# Designing a nanobody against cold shock protein CspB

A lone tryptophan sits among phenylalanines on the strands of CspB, a bacterial cold shock protein that binds single-stranded nucleic acids. Beside these rings lie loops carrying lysine, glycine and proline.

Target sequence: MHTGTVKFFHDRKGWGFIEREGCGDAFVHFNDIEGEGYRTLARGEKVVFELVQGPKGDKAIRVARRAEA

Starting nanobody (VHH): QVQLQESGGGLVQAGGSLTLSCAVSGLTLGDYAIGWFRQAPGKEREFVAAINWSDGRTYYTDSVKGRFTISRDNAKNTVFLQMNSLKPEDTAVYYCAAVKAYGNYFETDDDDYDYWGQGTQVTVSS

Every structure and outcome here is computed, and none has been measured in the laboratory. Residues are numbered sequentially along each chain, not by an antibody scheme. All mutations are in the binder, and each round is compared with the parent, the best design so far.

## The binder's CDR2 and CDR3 loops

Round 1. What happens with Y59Q in CDR2 plus Y105F and D111G in CDR3?

Prediction: The variant underperforms in silico. It gives up a ring at 59, a hydroxyl at 105 and a charge at 111. Neither it nor the parent is placed reliably on the target, so contacts cannot explain the result.

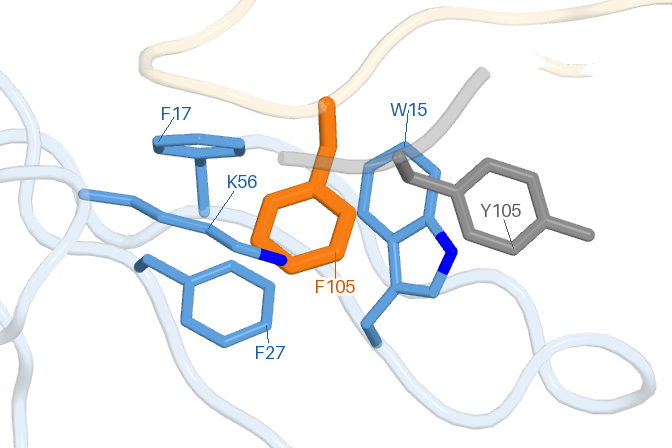
Y105F near target W15, F17, F27 and K56, with the old binder laid onto the new pose, the old side chain gray, the new one orange and target residues blue. Only one of the repeated predictions is pictured each time, with dashes for its possible hydrogen bonds; the text counts only contacts that most of the models share.

Round 2. How do Y102K, E107Y and T108N fare in CDR3?

Prediction: Binding is less likely, by the model. The loop becomes more positive and trades one aromatic position for another, but its placement stays uncertain.

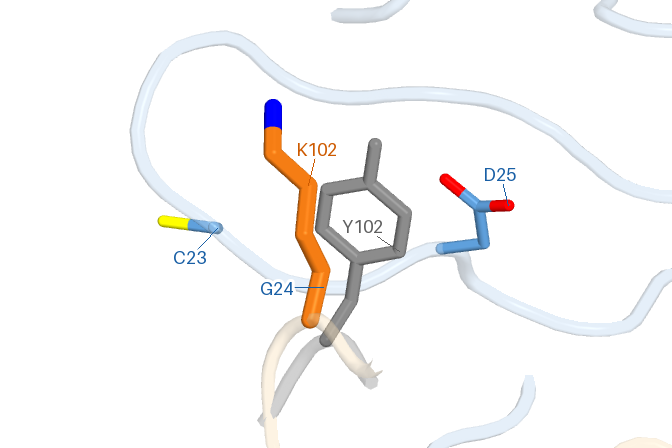
Y102K near target C23, G24 and D25, with the old binder laid onto the new pose.

Round 3. What about Y105M, E107S and T108M in the same loop?

Prediction: This set underperforms the parent in silico. Two flexible methionines arrive while a ring and a charge leave, and no single change can be blamed.

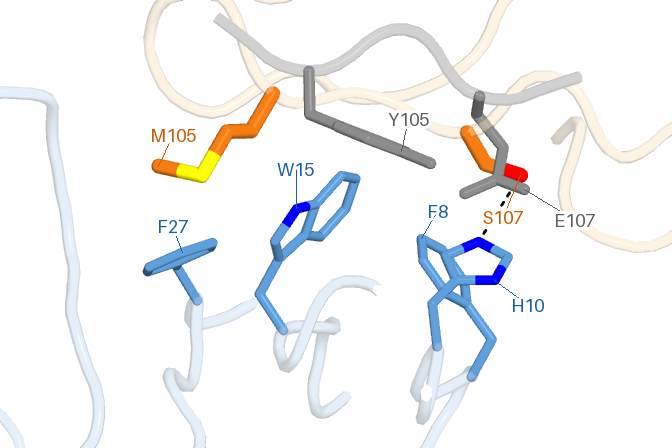
Y105M and E107S near target F8, H10, W15 and F27, with the old binder overlaid on the new pose.

Round 4. What does N52L do in CDR2?

Prediction: By the model, it makes binding less likely. A polar amide becomes a hydrophobic side chain, with no trustworthy complex to show why that matters.

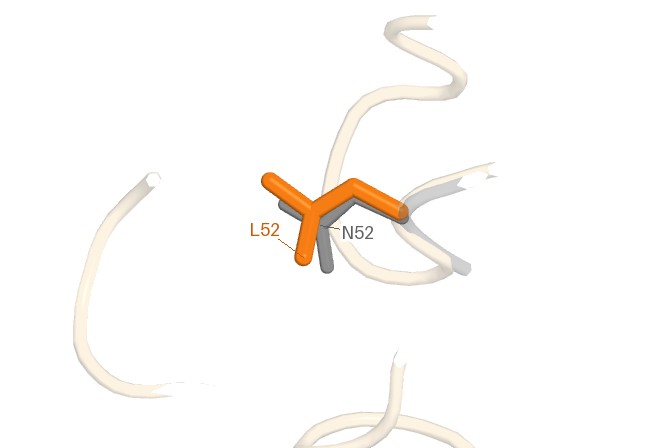
N52L, with the old binder overlaid on the new pose and no target residue close enough to draw.

Round 5. How does CDR3 respond to Y102F, Y105S and F106L?

Prediction: The combination underperforms in silico. Position 102 loses its hydroxyl and the other two lose their rings, while the binding geometry remains unresolved.

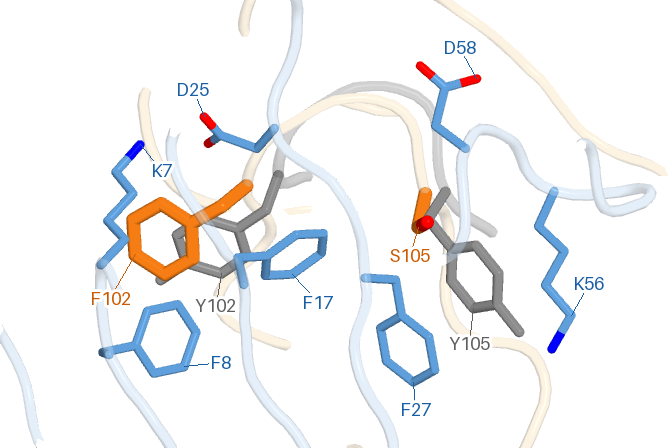
Y105S and Y102F near target K7, F8, F17, D25, F27, K56 and D58.

Round 6. What follows from D112N in CDR3?

Prediction: The variant is about level with the parent in silico. Replacing the acid with an amide does not settle the binder's placement, and the starting design is still the parent.

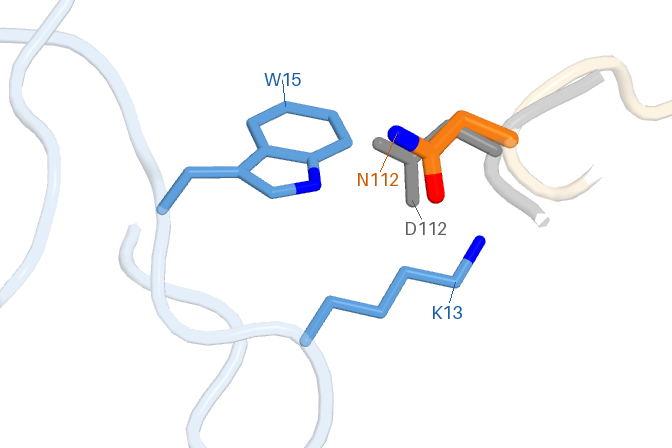
D112N beside target K13 and W15.

## CDR3 along the target's lysines and rings

Round 7. What does F106I change in CDR3?

Prediction: It outperforms in silico and is carried forward. The model now places the binder with confidence, and the backbone of I106 hydrogen-bonds to the backbone of target K56. Since the side chain does not make that bond, beta-branched isoleucine may help by favoring a suitable loop shape.

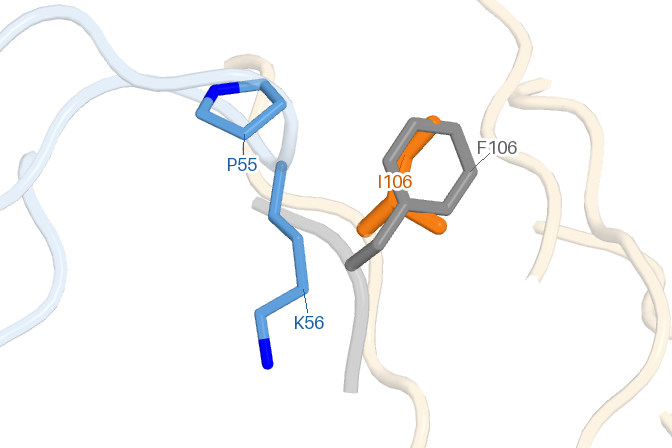
F106I beside target P55 and K56.

Round 8. How does D112E, a longer acid in CDR3, compare?

Prediction: The model finds it less likely to bind. Binder D112 forms a salt bridge with target K13 and rests against target W15. Glutamate keeps both interactions and also presses against that lysine, so the contacts do not explain the setback.

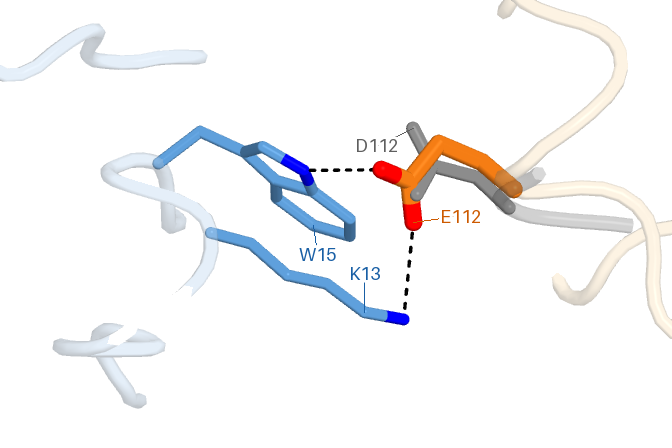
D112E beside target K13 and W15.

Round 9. What comes of E107M in CDR3?

Prediction: It outperforms the parent by a wide margin in silico and is kept. Binder E107 only grazes target W15, whereas methionine lies against target W15 and F27. A flexible, nonpolar side chain probably suits these rings better than a carboxylate, which prefers water. Elsewhere, binder R57 gains contact with target G57, and binder Y105 loses a hydrogen bond to target K56.

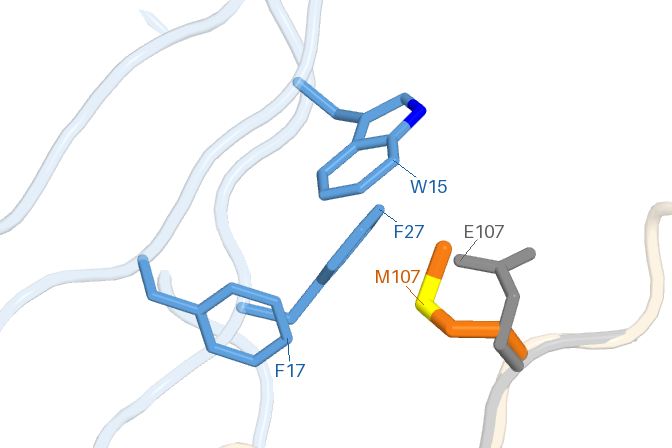
E107M near target W15, F17 and F27.

## CDR2, CDR3 and the target's G54 to K59 stretch

Round 10. What is the effect of D55G in CDR2?

Prediction: The mutation underperforms in silico and is dropped. Neither residue contacts the target consistently, yet the interface shifts. Binder V99, A101 and Y105 gain contact with target W15, F17 and K59, respectively. Binder R57 leaves target G57, and a backbone hydrogen bond between binder D111 and target K13 disappears. Glycine's flexibility may be acting indirectly.

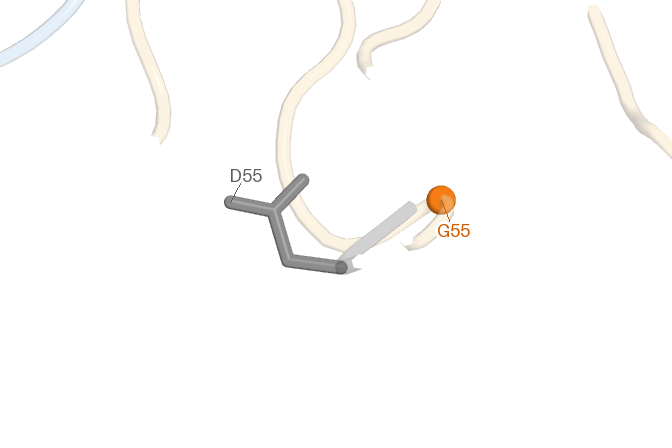
D55G, with the old binder laid onto the new pose and no target residue near enough to draw.

Round 11. What if N52L and D55G in CDR2 accompany Y105W in CDR3?

Prediction: Together they make binding more likely, by the model, and all three enter the parent. Binder positions 52 and 55 have no lasting target contact before or after. Tryptophan keeps the tyrosine's contacts with target F17, F27, K56 and G57 and extends to target D58 and K59, while binder R57 loses its packing against target G57.

The larger ring is a plausible source of the gain, since each CDR2 mutation underperforms alone, N52L on an earlier parent. However, Y105W is not tested alone, so the credit belongs to the set.

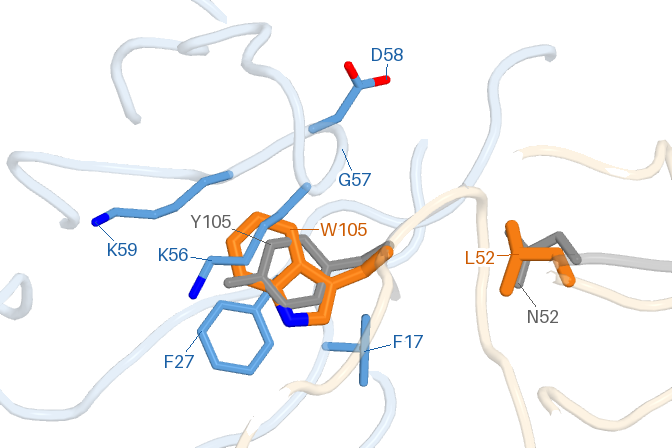
Y105W and N52L, shown with target F17, F27, K56, G57, D58 and K59.

Round 12. How do R57T in CDR2 and G103H and D111L in CDR3 fare?

Prediction: The variant underperforms heavily in silico. Binder R57's hydrogen bond to the backbone of target P55 goes, as do the glancing contacts of binder G103 with target D25 and binder D111 with target K13. Binder N104 also loses its contact with target G57 and its hydrogen bonds to target D58, although binder I106 gains packing against target K56. Replacing glycine could distort the neighboring loop, but the three effects cannot be separated.

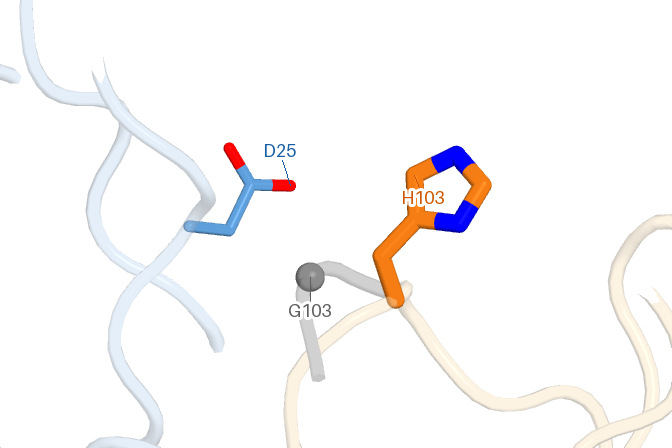
G103H near target D25.

Round 13. What does W105D do in CDR3?

Prediction: Binding becomes far less likely, by the model. Binder W105 spans target F17, F27 and K56 through K59, and with aspartate the complex is no longer reliably placed. Despite the nearby lysines, a small acid apparently cannot replace that broad ring surface.

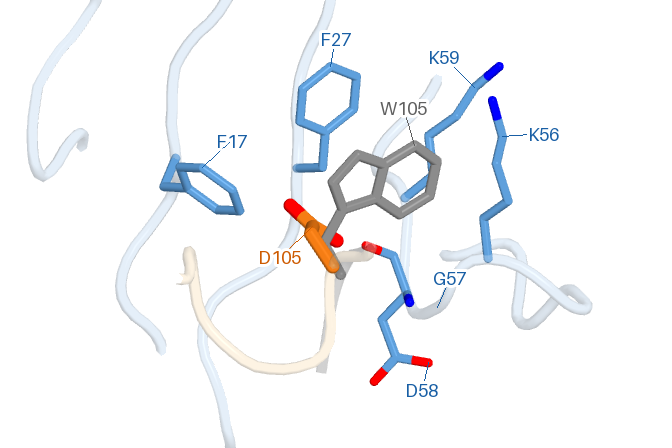
W105D laid onto the earlier design's pose, with target F17, F27 and K56 through K59.

Round 14. What happens one position earlier, with N104R?

Prediction: In silico, it greatly underperforms the parent. Binder N104 nestles against target G57 and D58, hydrogen-bonding to both the backbone and side chain of that aspartate. Arginine merely brushes target K56 and G57, and binder R57 loses its bond to target P55. Arginine could in principle pair with the acid, but it seems too long for this spot.

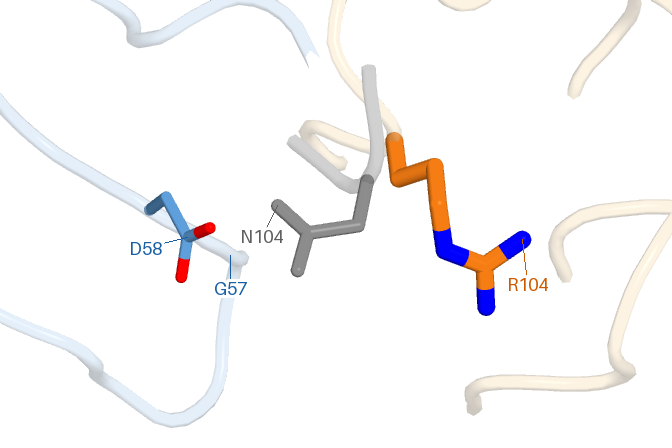
N104R beside target G57 and D58.

## CDR2 beside target P55 and K56

Round 15. How does Y59N compare with the parent?

Prediction: It is about as likely to bind, by the model, and the parent stays. Binder Y59 leans against target P55 and K56, while asparagine instead hydrogen-bonds to the proline's backbone. The new bond may offset the lost packing.

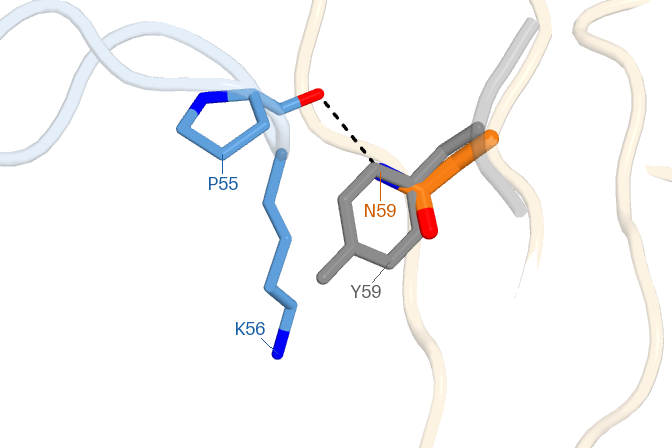
Y59N beside target P55 and K56.

Round 16. How does Y59R compare with the parent?

Prediction: The model rates it far less likely to bind. Arginine retains the tyrosine's contacts with target P55 and K56 and adds a hydrogen bond to the proline's backbone, so contacts alone do not explain the drop. One possibility is that its positive charge, which tyrosine and asparagine lack, is unfavorable beside target K56.

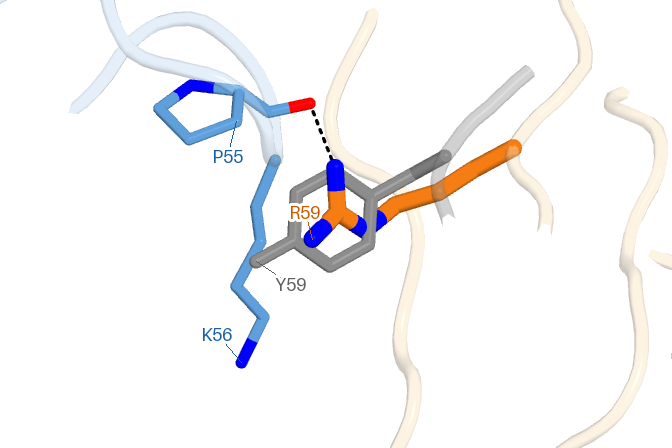
Y59R beside target P55 and K56.

## The whole interface

The best design is the one from round 11, carrying N52L, D55G, Y105W, F106I and E107M. It far outperforms the starting nanobody in silico, and its interface is predicted with confidence.

Final sequence: QVQLQESGGGLVQAGGSLTLSCAVSGLTLGDYAIGWFRQAPGKEREFVAAILWSGGRTYYTDSVKGRFTISRDNAKNTVFLQMNSLKPEDTAVYYCAAVKAYGNWIMTDDDDYDYWGQGTQVTVSS

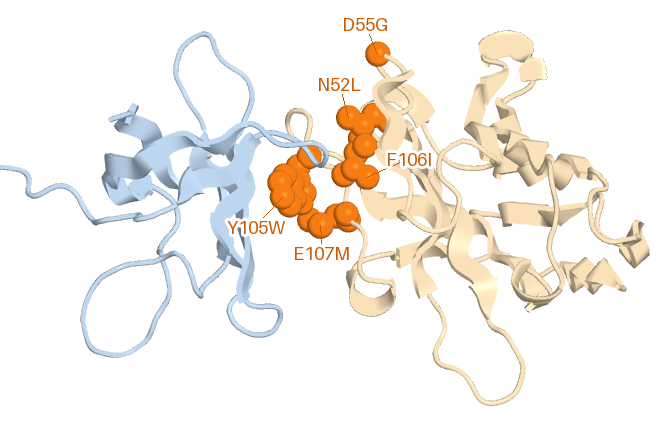
The final complex, with the target pale blue, the binder pale orange and side chains that differ from the start as orange spheres.

The predictions favor a CDR3 that covers the target's aromatic strands with large, uncharged side chains. Binder M107 lies against target W15, F17 and F27, while a broad ring at binder position 105 links the two phenylalanines to the target's K56 to K59 stretch. Beside these, the model favors isoleucine at 106, whose backbone bonds to target K56, and a short amide at 104 to hydrogen-bond with target D58.

Other binder residues surround this core. Y102 covers target K7, F8, F17 and D25, T108 bonds to target K56, and R57 bonds to the backbone of target P55, though none of these three is tested alone. Binder position 59 accepts tyrosine or asparagine, and at 112, beside target W15, aspartate is preferred to glutamate.

The predictions argue against an acid at binder positions 105 or 107 and against arginine at 59 or 104. They also caution against judging a mutation by added contacts alone, since both D112E and Y59R gain an interaction and still underperform.